# A helical minibinder for the exodeoxyribonuclease 7 small subunit

The starting design is a 94-residue minibinder that lays its second and third helices against the helices of its target, the exodeoxyribonuclease 7 small subunit from Lactobacillales. All structures and binding effects described here are computed, not measured.

Target sequence: MAKKTLKFEEAMSALEQIVRQLESGNVPLDEALDKFKEGMELSQFCNETLTKAEETVRAMITVNAEGKEA

Starting design: SRAELRAAIARHKAAVRKLLEGGGFSPEEREIIEQLAEAKILLMRLRHIVVEVGEFLAEKKRKYGATMSPAERKRLDEILEIIEDVLEQMERNQ

Predicted starting complex, target first:
Amino acid sequence: MAKKTLKFEEAMSALEQIVRQLESGNVPLDEALDKFKEGMELSQFCNETLTKAEETVRAMITVNAEGKEA
Amino acid sequence: SRAELRAAIARHKAAVRKLLEGGGFSPEEREIIEQLAEAKILLMRLRHIVVEVGEFLAEKKRKYGATMSPAERKRLDEILEIIEDVLEQMERNQ
């Protein structure tokens, strides 16, 4: 099991669980505020991970185009 | 509303599907695009909840603020500040 893949998958799953719990409306306000912060932190992690993956793809496309023209 | 959120998610999924149907993506690129699309949907759902809670509490402050104790009002203001900070950070991460 790849450590980076598991960590990202775990973060996405934890974020979905937080969202589902908050959507249920059964979360006390103080706990909801903690979950907003935790959800935001997980979202930042997921976004950073995917942004790096997107940049890697973009860099591969750019290198390929330069190689063709070079 | 929940219905408006669902419509926005459906439009996002349709836009992603159109992008992928255009072709020219490796299997790895498709996976990244799909994962990004799913993460953005979760962010849309989370943002929706944060906005709704903030609007509910802001309306409660507007309607009942004059009858709140100073301690209750201060606590409500602190909560609204936390919500505003979360929303501000969400905008930076777009």
């Amino acid at each position: 099991m790849a450590k980076k893949t598991l960590k990202f998958e775990e973060a996405m799953s934890a974020l979905e669980q937080i969202v589902r719990q908050l959507e249920s409306g059964n979360v006390p306000l103080d706990e909801a505020l903690d979950k907003f912060k935790e959800g935001m932190e997980l979202s930042q992690f997921c976004n950073e991970t995917l942004t790096k993956a997107e940049e890697t793809v973009r860099a591969m496309i750019t290198v390929n185009a330069e190689g063709k023209e070079a | 509303s929940r219905a408006e959120l669902r419509a926005a998610i459906a439009r996002h999924k349709a836009a992603v599907r159109k992008l992928l149907e255009g072709g020219g993506f490796s299997p790895e690129e498709r996976e990244i695009i799909e994962q990004l699309a799913e993460a953005k949907i979760l962010l849309m759902r989370l943002r929706h909840i944060v906005v709704e809670v903030g609007e509910f509490l802001a309306e409660k402050k507007r309607k009942y603020g004059a009858t709140m104790s100073p301690a209750e009002r201060k606590r409500l203001d602190e909560i609204l500040e936390i919500i505003e900070d979360v929303l501000e950070q969400m905008e930076r991460n777009q």

Binder helix 2 supplies most of the interface, running from target Val57 and Leu50, past Met12 and Val19, to Phe36 and Leu29. Its contacts are largely nonpolar, with a salt bridge from binder Arg45 to target Glu23. Helix 3 lies alongside, covering target Leu29, Leu33, Phe36 and Met40.

Mutations always refer to the binder. Each variant is built on the best design so far, the incumbent, and compared with it.

## Helix 2 and the end of helix 3

I49R replaces an isoleucine seated among target Val19, Leu22, Glu23 and Phe36. Predicted binding is reduced, and the variant cannot be placed reliably on the target. Arginine could in principle pair with the glutamate, but its broad guanidinium group may fit this site poorly.

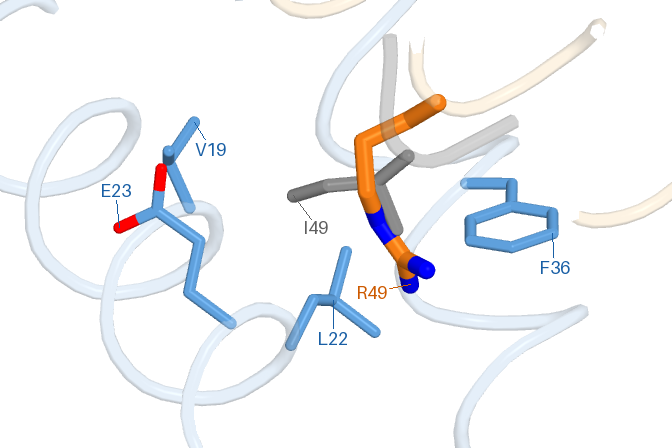
I49R overlaid on the incumbent's pose, with the old side chain in gray, the new one in orange, and target Val19, Leu22, Glu23 and Phe36 in blue. Only one of the repeated predictions is pictured each time, with dashes for its possible hydrogen bonds; some don't hold up in repeat predictions, and the text doesn't count them.

I49Y exchanges the same isoleucine, with its four target neighbors, for an aromatic residue. This variant underperforms in silico. Its pose is uncertain, though a rigid ring plausibly needs more room than the site offers.

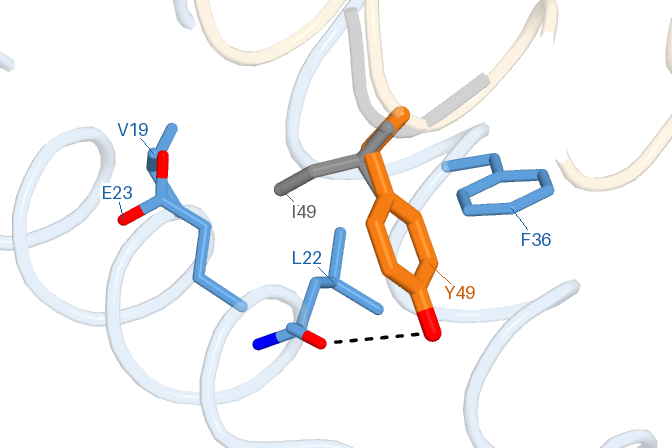
I49Y beside target Val19, Leu22, Glu23 and Phe36.

L36V/M90R shortens a leucine resting on target Leu50 and puts a charge in place of a methionine touching target Met40. The result is a poorer predicted binder, with no dependable model of its contacts. Either mutation could cost nonpolar packing.

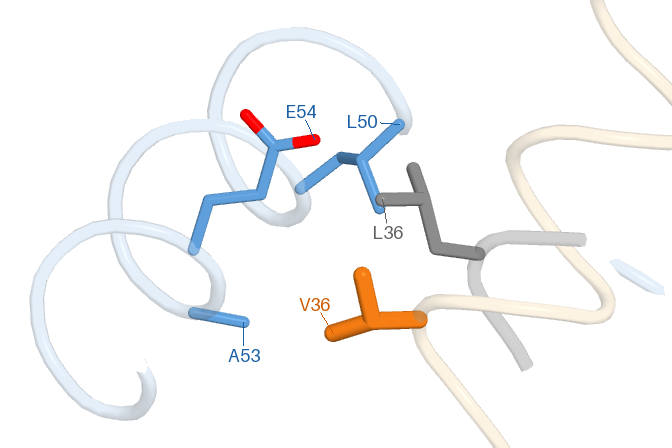
L36V with target Leu50, Ala53 and Glu54.

Q35L/V50F alters a glutamine that grazes target Phe8, Met12 and Leu50, and a valine lying against target Phe36. Predicted binding is greatly reduced, and no clear binding mode emerges. Crowding between the new ring and the target's phenylalanine is possible, but the two mutations' effects are not separated.

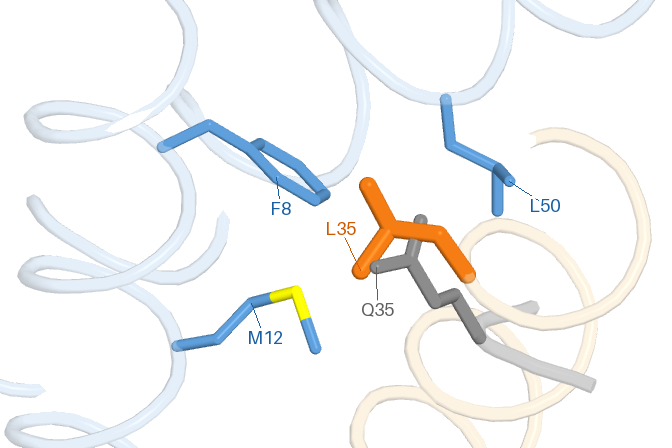
Q35L with target Phe8, Met12 and Leu50.

A39S adds a hydroxyl to an alanine that sits against target Met12. The mutation is predicted to destabilize the complex. The geometry is unresolved, but burying a hydroxyl without a hydrogen-bond partner would be costly.

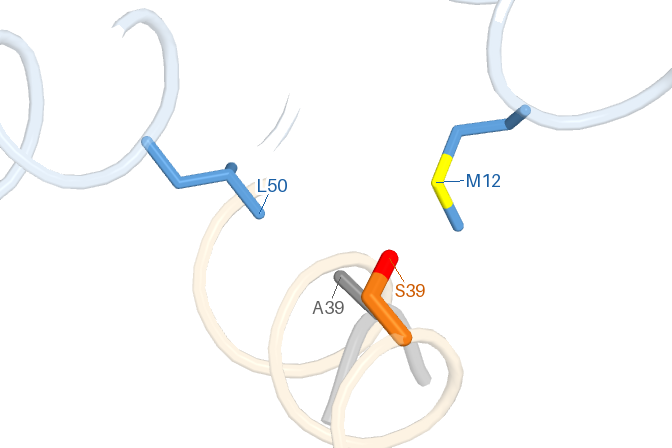
A39S overlaid on the incumbent's pose, near target Met12 and Leu50.

Q35I changes only the glutamine that brushes target Phe8, Met12 and Leu50. It gives a poorer predicted binder whose placement is unclear. Extra hydrophobicity is apparently not enough here, perhaps because a beta-branched side chain has the wrong shape.

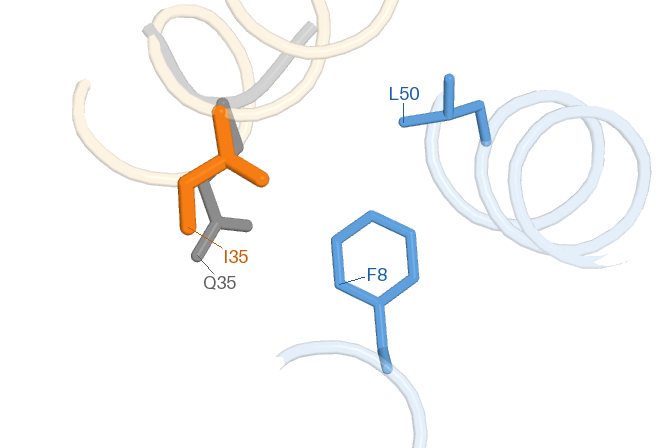
Q35I beside target Phe8 and Leu50.

I49L/Q89S moves the branch point of the side chain among target Val19, Leu22, Glu23 and Phe36, and shortens a glutamine touching target Met40. The pair underperforms in silico. Without a trustworthy pose, altered shape at one site cannot be distinguished from lost reach at the other. The starting design remains the incumbent.

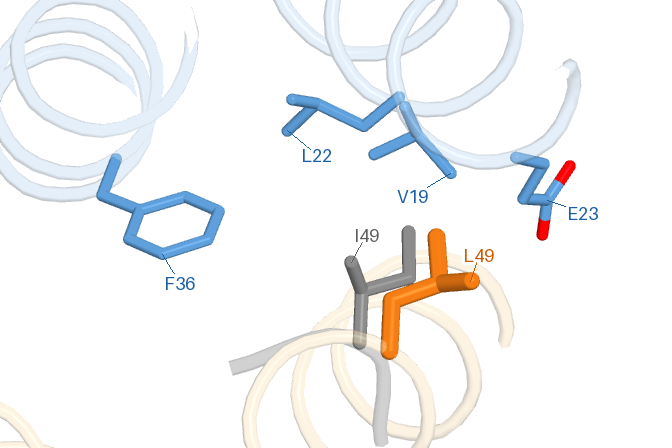
I49L overlaid on the incumbent's pose, among target Val19, Leu22, Glu23 and Phe36.

## The face of helix 3

I79M replaces an isoleucine lying on target Leu29 and Leu33. Predicted binding is greatly improved, and this variant becomes the incumbent. Methionine touches the same two leucines, so a change of partners does not explain the gain. Its flexible chain may settle between them more closely, and it generally favors a helix more than isoleucine does.

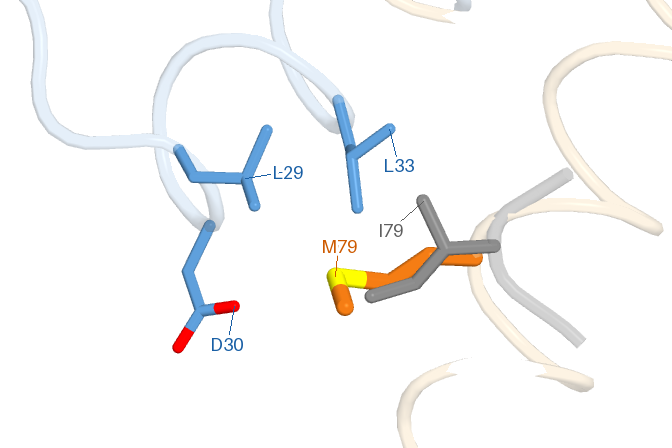
I79M with target Leu29, Asp30 and Leu33.

V86F enlarges a valine in contact with target Phe36 and Met40. It is predicted to destabilize the complex severely. The ring keeps both partners and reaches target Lys37, while binder Ile82 loses its contact with that lysine. The added bulk probably disturbs the surrounding packing.

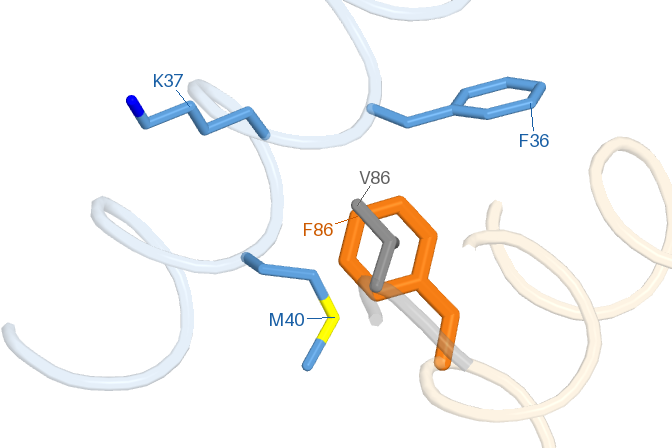
V86F against target Phe36, Lys37 and Met40.

## The first half of helix 2 and its surroundings

F25A/E38L trims a loop phenylalanine touching target Ile61 and replaces a glutamate lying against target Met12. The variant outperforms the incumbent in silico, and both mutations are carried forward. Binder Ala25 has no persistent target contact, Leu38 stays on target Met12, and binder Leu42 loses touch with that methionine. Leucine may suit a nonpolar neighbor better than glutamate does, but neither mutation is tested alone.

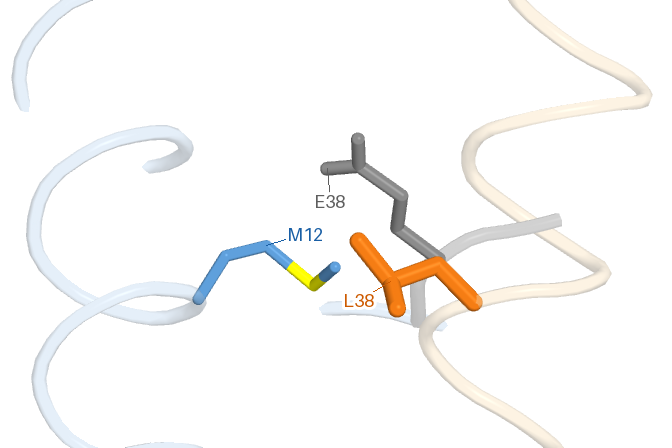
E38L beside target Met12.

E29K/I82V reverses the charge of a glutamate lying along target Val57 and Ile61, and shortens a helix 3 isoleucine on target Leu33. Predicted binding is reduced. Both positions keep their partners, and binder Val82 also meets target Lys37, so the contacts offer no clear explanation. Repulsion between the new lysine and nearby target Arg58 is one possibility.

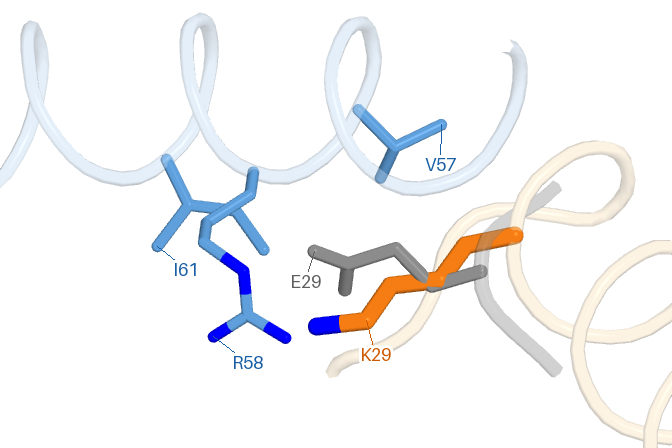
E29K with target Val57, Arg58 and Ile61.

I32Y/L36F puts rings in place of an isoleucine on target Ala53, Glu54 and Val57 and a leucine on target Leu50. This is a poorer predicted binder. The tyrosine touches target Met1 and Glu54, and the phenylalanine target Leu50 and Ile61. Binder Ile33 takes over from Glu29 on target Val57, and binder Gln35 leaves target Leu50. This reshuffling suggests that the two rings together do not fit the existing packing.

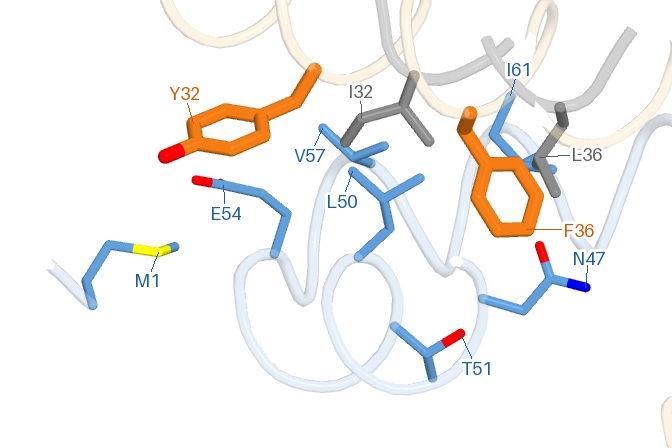
I32Y/L36F with target Met1, Asn47, Leu50, Thr51, Glu54, Val57 and Ile61.

L36F/L43S changes the leucine on target Leu50 along with one that only skims target Met40 and Ser43. It underperforms by a wide margin in silico. The binder shifts, bringing the new phenylalanine onto target Glu54 and Val57 and the new serine just within reach of target Leu50. Binder Ile32 loses target Glu54, and binder Gln35 loses target Leu50. Adding bulk at one point while removing it two turns away may unseat the helix.

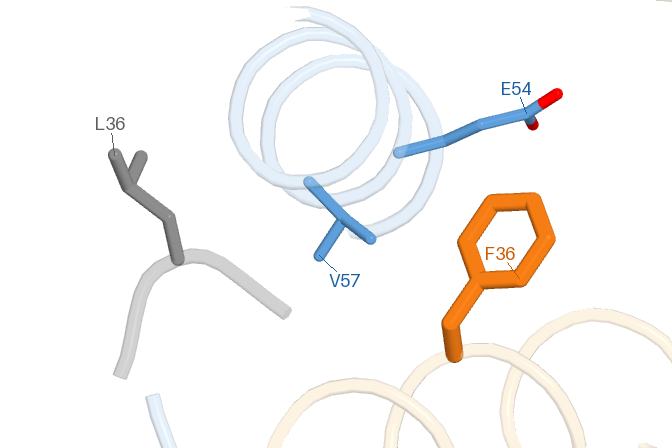
L36F near target Glu54 and Val57, with the incumbent overlaid on the variant's pose.

L36R substitutes a long, charged side chain for that same leucine on target Leu50. It is predicted to stabilize the complex and is carried forward. Arginine keeps the leucine's contact while adding a hydrogen bond to target Thr51 and a salt bridge with target Glu54. It likely suits this boundary between nonpolar and polar surface, with its hydrocarbon stem serving one and its charged tip the other.

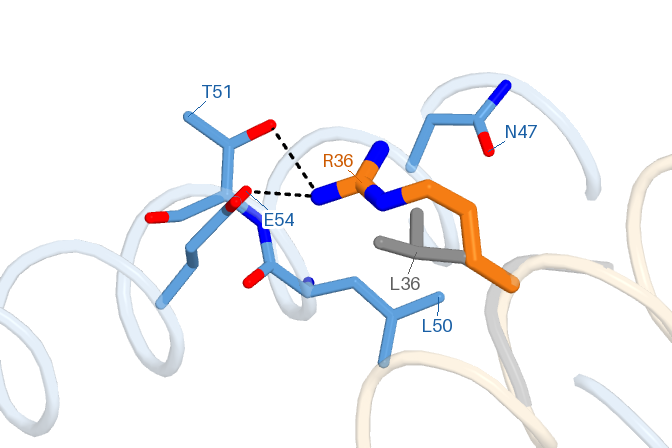
L36R with target Asn47, Leu50, Thr51 and Glu54.

## Around target Glu23, Phe36 and Met40

I49T puts a smaller, polar residue in place of the isoleucine, which in this incumbent touches target Leu22, Glu23 and Phe36. Predicted binding is essentially unchanged, so the incumbent stays. Threonine keeps the first two partners and loses the third, while binder Leu46 gains target Val19. The retained beta branch and the neighbor's new contact may offset the loss.

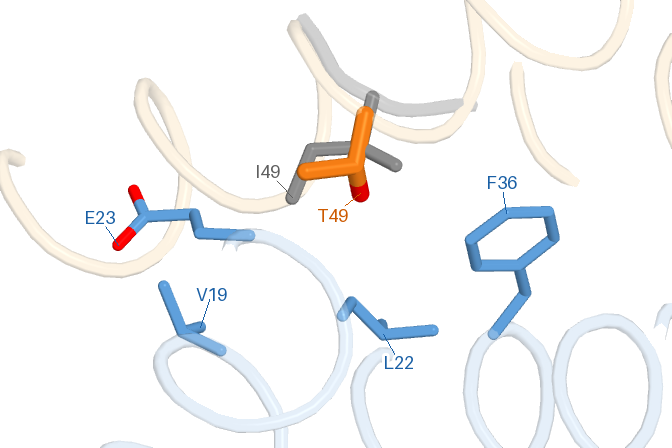
I49T among target Val19, Leu22, Glu23 and Phe36.

R45K/I49K replaces the same isoleucine together with an arginine that rests on target Val19, pairs with target Glu23 and lies near the like charge of target Arg20. The variant performs about as well as the incumbent in silico and is not kept. Binder Lys45 retains only the valine contact, shedding both the salt bridge and the possible repulsion. Binder Lys49 lies against target Leu22 and Phe36 and hydrogen-bonds to that leucine's backbone. Binder Leu42 and Leu46 also gain target Val19 and Phe36, respectively, so gains and losses may cancel.

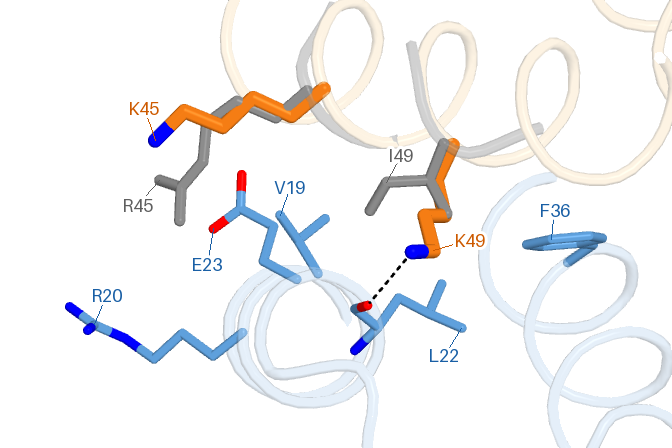
R45K/I49K with target Val19, Arg20, Leu22, Glu23 and Phe36.

Q89H swaps the glutamine on target Met40 for histidine. There is no appreciable change in predicted binding, and glutamine is retained. Histidine meets the same methionine, suggesting that either side chain covers it adequately.

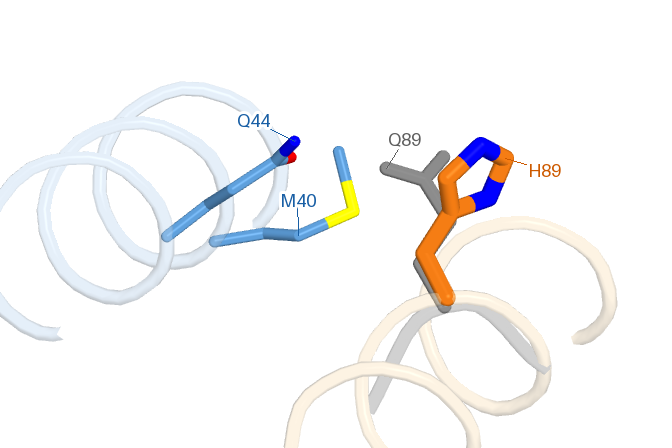
Q89H beside target Met40 and Gln44.

L46K/I49W replaces a leucine lying over target Gly39 and the isoleucine on target Leu22, Glu23 and Phe36. The variant is a much poorer predicted binder, with no credible docked arrangement. A buried charge, an oversized ring or both could be responsible.

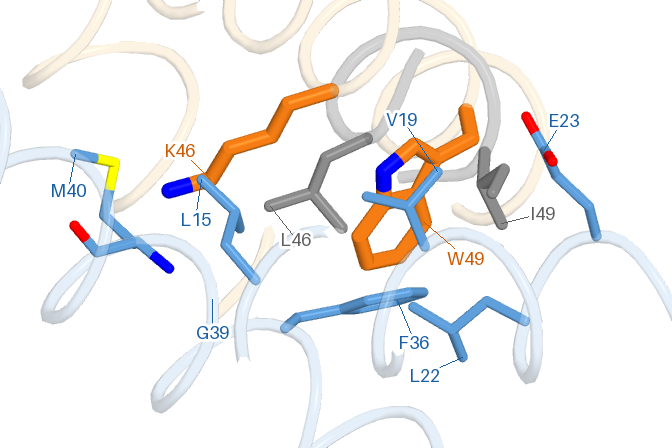
L46K/I49W overlaid on the incumbent's pose, with target Leu15, Val19, Leu22, Glu23, Phe36, Gly39 and Met40.

## The whole interface

The top-ranked design carries F25A/L36R/E38L/I79M. It is a far better predicted binder than the starting design, and its interface is modelled with confidence.

Final design: SRAELRAAIARHKAAVRKLLEGGGASPEEREIIEQRALAKILLMRLRHIVVEVGEFLAEKKRKYGATMSPAERKRLDEMLEIIEDVLEQMERNQ

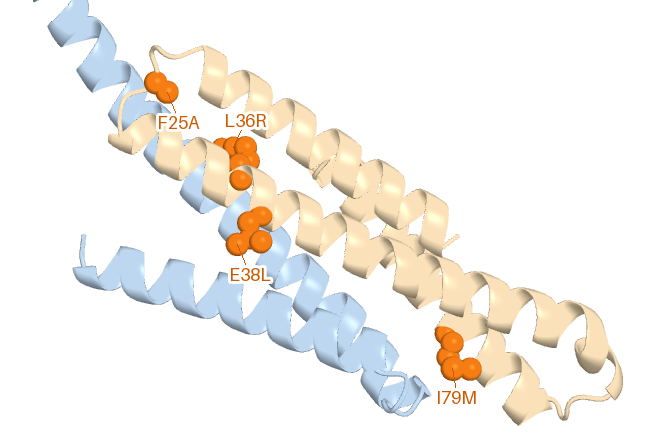
The final complex, with the target in pale blue, the binder in pale orange and the side chains that differ from the start as orange spheres.

The predictions favor a mostly aliphatic binder face. On helix 2, Ala39, Leu42, Leu46, Ile49, Val50 and Val53 cover the target surface formed by Met12, Leu15, Leu22, Phe36 and Gly39. On helix 3, flexible Met79 gives the clearest single gain, against target Leu29 and Leu33. Binder Ile82, Ile83, Val86 and Met90 continue that strip toward target Met40.

Charged side chains appear useful where they find partners. Binder Arg36 is preferred to leucine beside target Thr51 and Glu54, and the final model also pairs binder Arg45 with target Glu23 and binder Arg75 with target Asp30. Binder Ala25 and Leu38 are supported only as a pair. In the later background, binder position 89 accepts histidine, and position 49 accepts threonine, or lysine alongside R45K.

The predictions argue against serine at binder position 39, isoleucine at 35, arginine or tyrosine at 49, and phenylalanine at 86. Large rings at binder positions 32, 36 and 50 are also suspect, though they appear only in double mutants. Overall, the models prefer compact or flexible side chains on this target's nonpolar surface to added aromatic bulk.